Nanobody mutants against a Sesamum DUF4219 domain-containing protein

The target was a DUF4219 domain-containing protein from Sesamum.

Target sequence: MSSLAKQISVPIFSGQNYDYWAIKMKTYFQSHKLWEIVEEGVTLPEDSSTSSSAEKGKLENKKAKDSEALYYIQTAVADHIFSRISVATSAKEAWNILQKEYQGSAKVRIIKLQTLRSDFEK

Starting nanobody, numbered sequentially along the chain: EVQLVESGGGLVQPGRSLTLSCAASGFTSDFLYTGWYRQAPGKQRELVAAINTRSIYYADSVKGRFTISRDNAKNSIYLQMNSLRPEDTALYYCARHLRLGDVVDVVWGQGTQVTVSS

All structures and binding effects described here were predicted by computation, and none was measured in an experiment.

The first mutant, S55I/Y57M in CDR2, was expected to reduce affinity. In the parent sequence, Ser55 hydrogen-bonded to target Tyr71, and Tyr57 rested against target Ser67. Isoleucine has no hydroxyl and methionine no flat ring, so either loss may have mattered. The mutant could not be placed reliably on the target and was dropped.

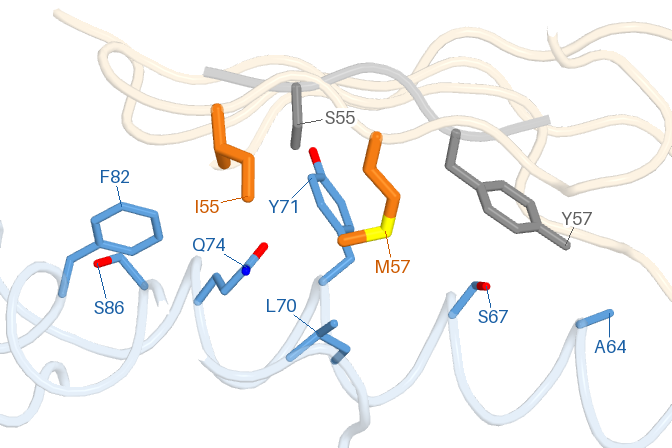
S55I and Y57M near target Ser67 and Tyr71, with old side chains in gray, new ones in orange and target residues in blue. In every panel, a dashed line is a polar contact in that particular model; a bond that most other predictions lack is treated as absent in the text.

A50K/V103L also lowered predicted affinity. Ala50 in CDR2 lay against target Tyr71, whereas Val103 in CDR3 only grazed target Val10, Pro11 and Ile12. A long, charged lysine might fit poorly against the tyrosine ring, although no dependable complex emerged to show this.

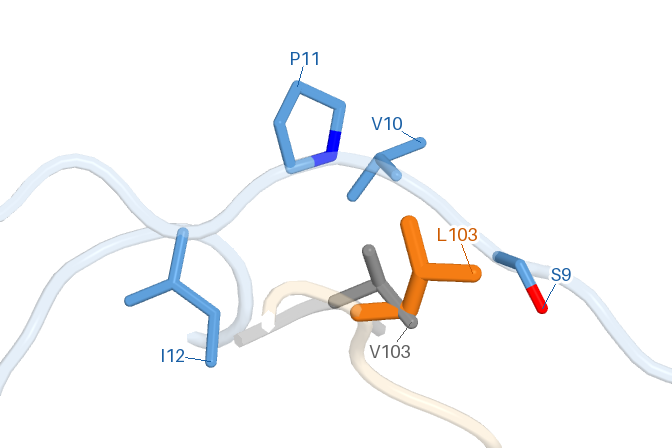
V103L beside target Ser9, Val10, Pro11 and Ile12.

Weaker binding was likewise expected from I56L/R99Q. Ile56 in CDR2 hardly reached target Tyr71, but Arg99 in CDR3 touched target Ile12, hydrogen-bonded to the backbone of target Thr75 and Val77, and formed a salt bridge with target Asp79. Glutamine is shorter and uncharged, but the mutant's binding geometry was uncertain, leaving the cause open.

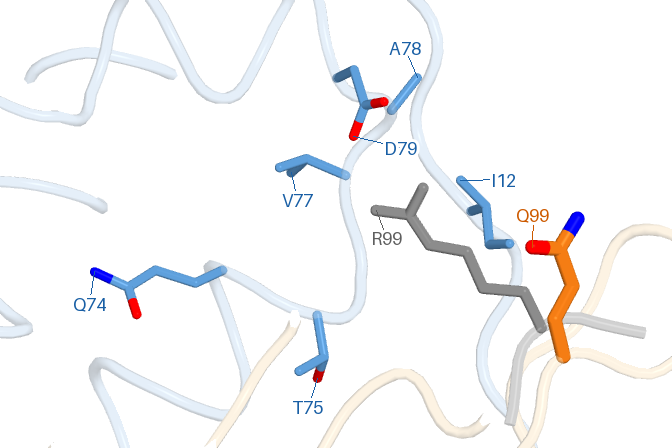
R99Q near target Ile12, Thr75, Val77 and Asp79.

I56F/R99K was expected to leave affinity about unchanged, and the parent sequence stayed. Lys99 kept the contact with target Ile12 but lost arginine's hydrogen bonds and salt bridge, while Phe56 gained a backbone hydrogen bond to target Tyr71. That bond or the retained positive charge may have compensated. Arginine's polar contacts were evidently dispensable in this pairing.

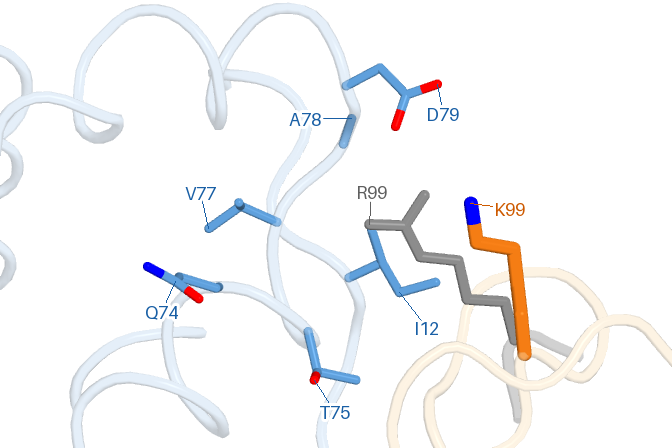
R99K with target Ile12, Thr75 and Asp79.

The CDR2 mutant T53D/R54F was expected to enhance affinity greatly and became the parent sequence. Binder position 53 made no lasting target contact before or after, and Phe54 lay against target Phe82, as arginine had. Elsewhere, binder Arg99 gained contact with target Thr75, and framework Trp108 lost contact with target Leu4. Pairing aromatic rings can be favorable, but the two mutations came together, so phenylalanine could not be given the credit.

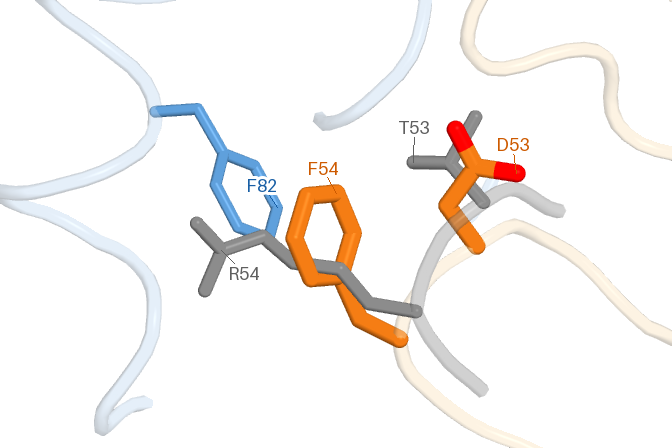
T53D and R54F with target Phe82.

Against this new parent sequence, F31M/G101P was expected to reduce affinity sharply. Phe31 in CDR1 had no stable target contact, and Gly101 in CDR3 only brushed target Ile12, so direct contacts did not explain the loss. The mutant had no reliable placement. Proline restricts the backbone far more than glycine and may have distorted CDR3.

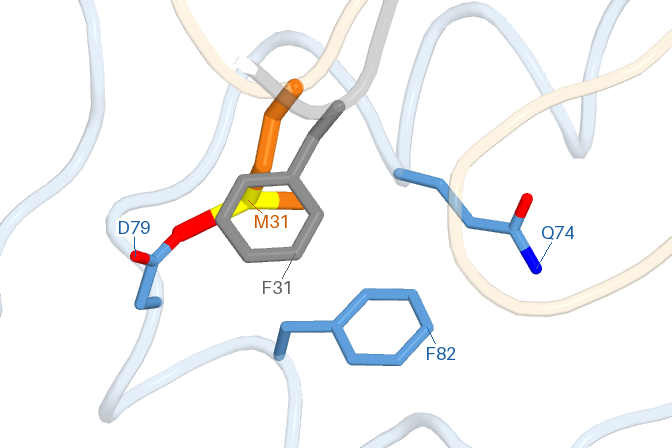
F31M with target Gln74, Asp79 and Phe82.

F54R/V106L brought a large fall in predicted affinity. The restored Arg54 still met target Phe82. In CDR3, Val106 had lightly touched target Gln7, Tyr28 and Tyr72, while leucine brushed only Tyr28. Binder Asp105 gained a hydrogen bond to target Ser9, but binder His97 and Arg99 lost theirs to target Thr75, and His97 also left target Tyr71. The longer leucine may have shifted CDR3, though its effect was not isolated.

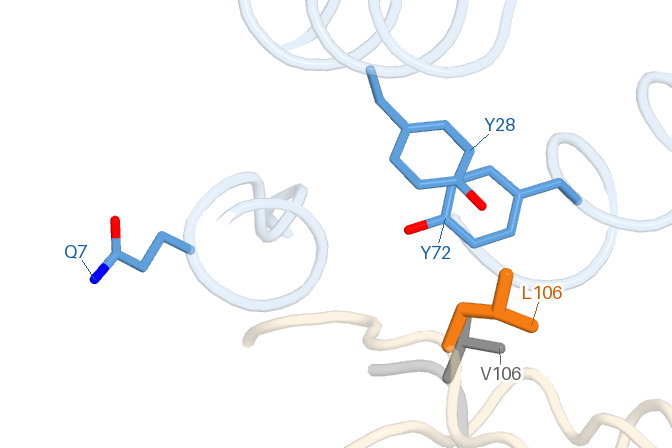
V106L among target Gln7, Tyr28 and Tyr72.

A50L/V104Y was expected to reduce affinity severely. Binder Ala50 had adjoined target Tyr71, while Val104 in CDR3 made a backbone-to-backbone hydrogen bond with target Val10 and nestled against the target's helical Tyr72, Thr75 and Ala76. Both mutations added bulk where the surfaces already met. Crowding was therefore plausible, although no trustworthy complex was obtained.

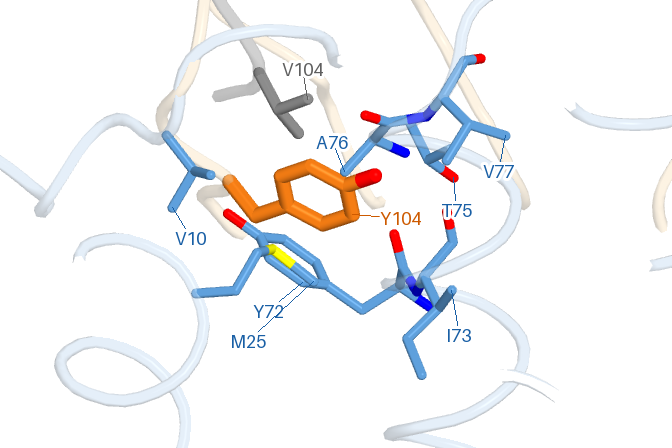
V104Y, laid onto the earlier design's pose, near target Val10, Tyr72, Thr75 and Ala76.

For F54L/S55Y, the prediction was again much weaker binding, with no well-defined arrangement. Leucine removed the binder's aromatic ring beside target Phe82. Tyrosine kept a hydroxyl at binder position 55 but carried it much farther from the backbone, perhaps too far to reproduce serine's hydrogen bond to target Tyr71.

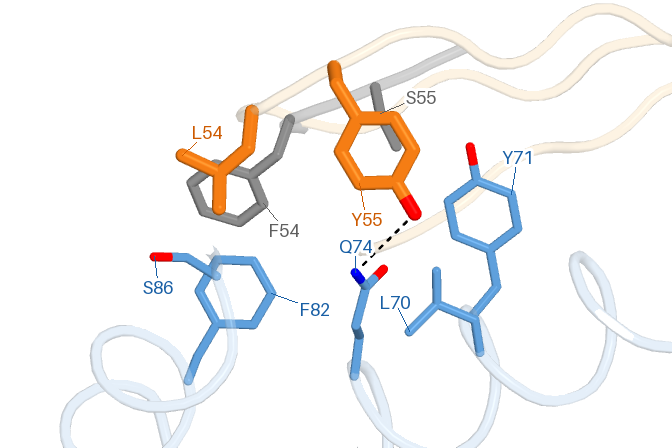
F54L and S55Y near target Tyr71, Gln74 and Phe82.

Y57R/H97Y was expected to reduce affinity substantially. Binder Tyr57 had lain along target Ala64, Ser67 and Tyr71, on successive helical turns. His97 in CDR3 had fitted against target Tyr71, Tyr72 and Thr75, hydrogen-bonding to the threonine. The new contacts could not be established, but flexible, charged arginine may have covered the helix poorly, and tyrosine may have been too large for histidine's place.

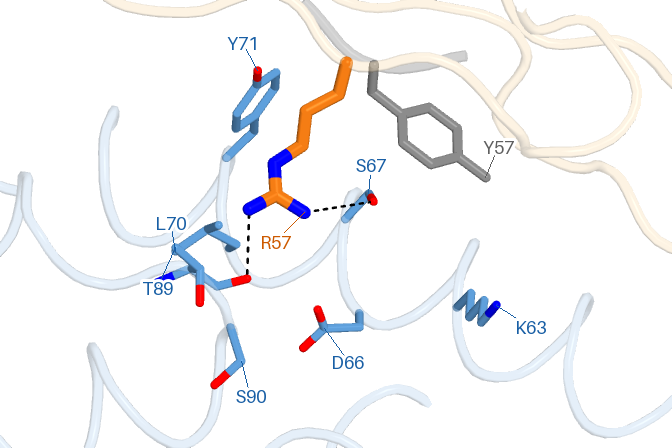
Y57R near target Lys63, Ser67 and Tyr71.

L32D/F54R was expected to enhance affinity and was carried forward as the parent sequence, with Asp53 retained. Position 32 in CDR1 had no persistent target contact as either leucine or aspartate, and Arg54 took over the contact with target Phe82. Binder Ser55 gained a backbone hydrogen bond to target Tyr71, and binder Val106 settled against target Tyr28. Asp32 may have acted indirectly, through loop shape or charge. Because F54R had now accompanied both a loss and a gain, its partner mutation appeared to matter, and an aromatic ring at position 54 was not required.

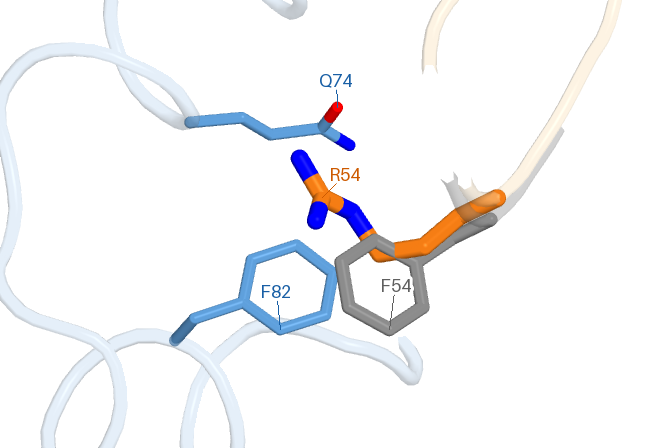
F54R beside target Gln74 and Phe82.

Compared with that parent sequence, Y33K/R54L was expected to reduce affinity markedly. Tyr33 in CDR1 had leaned on target Tyr71, and binder Arg54 on target Phe82. Both side chains offer flat groups that suit aromatic neighbors, which lysine and leucine lack. This could explain the loss, but the mutant gave no credible complex to examine.

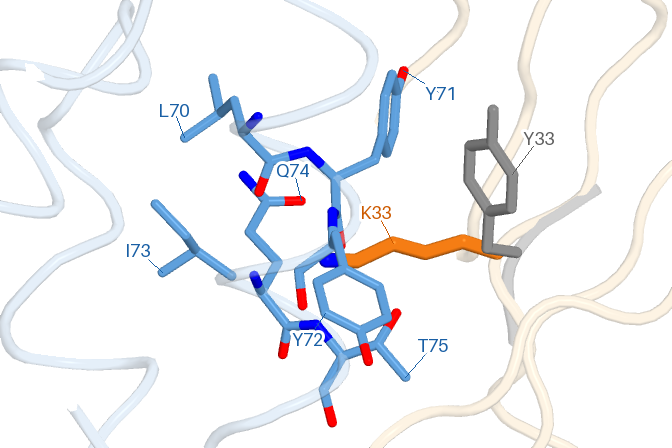
Y33K, laid onto the earlier design's pose, near target Tyr71, Gln74 and Thr75.

Predicted affinity also dropped steeply with N52L/G101V. Asn52 in CDR2 had touched target Tyr71 and hydrogen-bonded to target Gln74, which a leucine side chain cannot do. Binder Gly101 only skimmed target Ile12, but valine, like proline before it, may have restricted a backbone that needed freedom. How this mutant would sit remained unresolved.

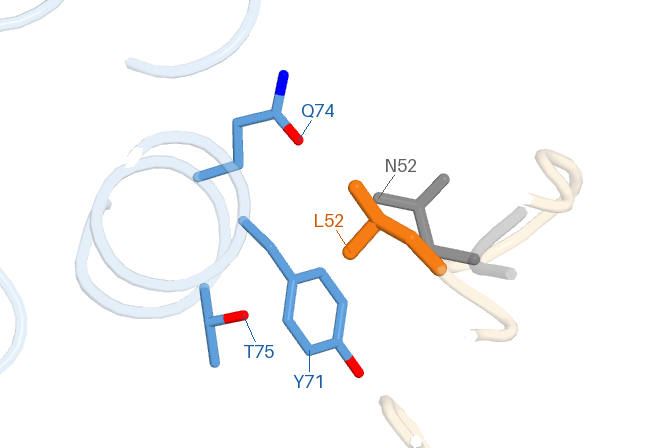
N52L beside target Tyr71, Gln74 and Thr75.

A50L/V104A was expected to reduce affinity greatly. Binder Leu50 still met target Tyr71. Binder Ala104 kept most of valine's contacts and added a backbone hydrogen bond to target Tyr72, but no longer reached target Ile12. Binder Asn52 lost its contacts with target Tyr71 and Gln74, and framework Tyr37 lost its hydrogen bond to target Glu68, although binder Tyr33 gained one to target Gln74. Leucine may have displaced its neighbors, alanine may have left a gap, or both.

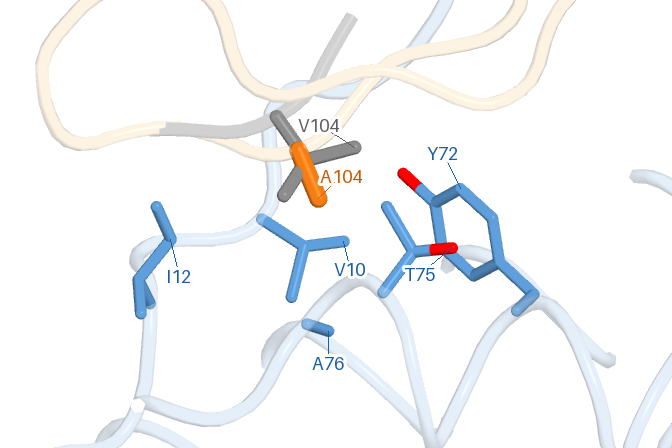
V104A among target Val10, Ile12, Tyr72, Thr75 and Ala76.

In CDR3, D102G/V106F lowered expected affinity. Gly102 preserved the backbone hydrogen bond with target Ile12, and Phe106 contacted target Tyr28 and Tyr72 just as valine had. The contacts therefore offered no explanation, although glycine might have loosened the loop or phenylalanine fitted less comfortably.

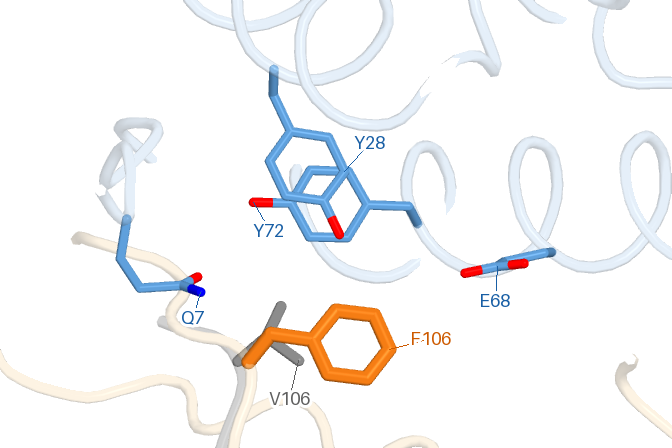
V106F near target Tyr28, Glu68 and Tyr72.

Y33F/V106L was expected to reduce affinity strongly. It removed the hydroxyl from the binder ring beside target Tyr71 and lengthened the binder side chain facing target Tyr28 and Tyr72. Both mutations were chemically conservative, yet no reliable complex resulted. V106L had now appeared in two large losses, which cast suspicion on it without clearing Y33F.

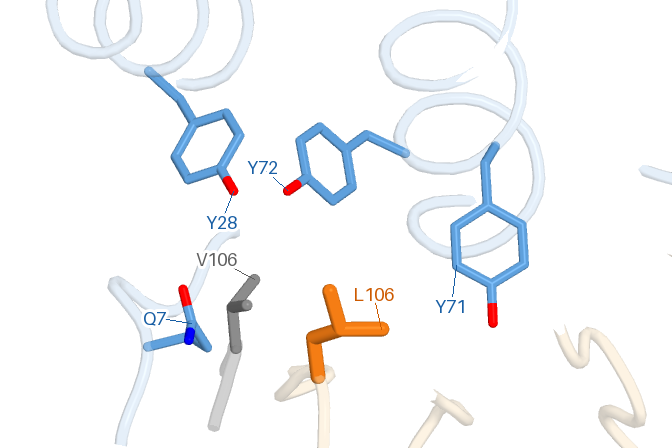
V106L with target Tyr28, Tyr71 and Tyr72.

The best design overall was the parent sequence produced by L32D/F54R. With position 54 back to arginine, it differed from the start only by L32D/T53D. Its predicted affinity was far higher than the start's, and its interface was modelled with moderate confidence. Neither aspartate made a steady target contact, so their benefit was presumably indirect, and their separate contributions remained unknown.

Final sequence: EVQLVESGGGLVQPGRSLTLSCAASGFTSDFDYTGWYRQAPGKQRELVAAINDRSIYYADSVKGRFTISRDNAKNSIYLQMNSLRPEDTALYYCARHLRLGDVVDVVWGQGTQVTVSS

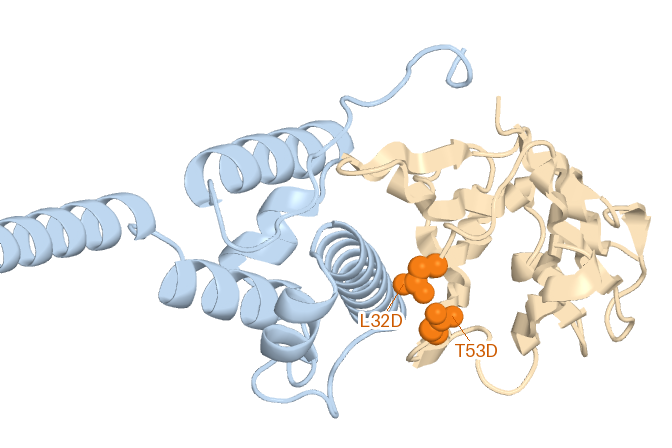
The final complex, with the target in pale blue, the binder in pale orange and the L32D and T53D side chains as orange spheres.

Taken together, the predictions favored a binder that surrounded target Tyr71 with aromatic Tyr33 and Tyr57, small Ala50, and compact hydrogen-bonding Asn52, Ser55 and His97. In CDR3, they favored backbone pairing from Asp102 and Val104 to the target loop at Ile12 and Val10, with modestly sized hydrophobic valines at 104 and 106 against target Tyr72. Binder position 99 suited a positive side chain near target Asp79, and position 54 accepted arginine or phenylalanine against target Phe82. Framework Tyr37 and Asp60 added polar contacts with target Glu68 and Lys63, respectively, but were never varied.

The predictions also favored aspartates at binder positions 32 and 53 and glycine at 101. Judged from paired mutations only, the changes to avoid were extra bulk at binder positions 50, 55, 97 and 106, a larger or smaller residue at 104, leucine at 52 or 54, and replacement of the tyrosines at 33 and 57.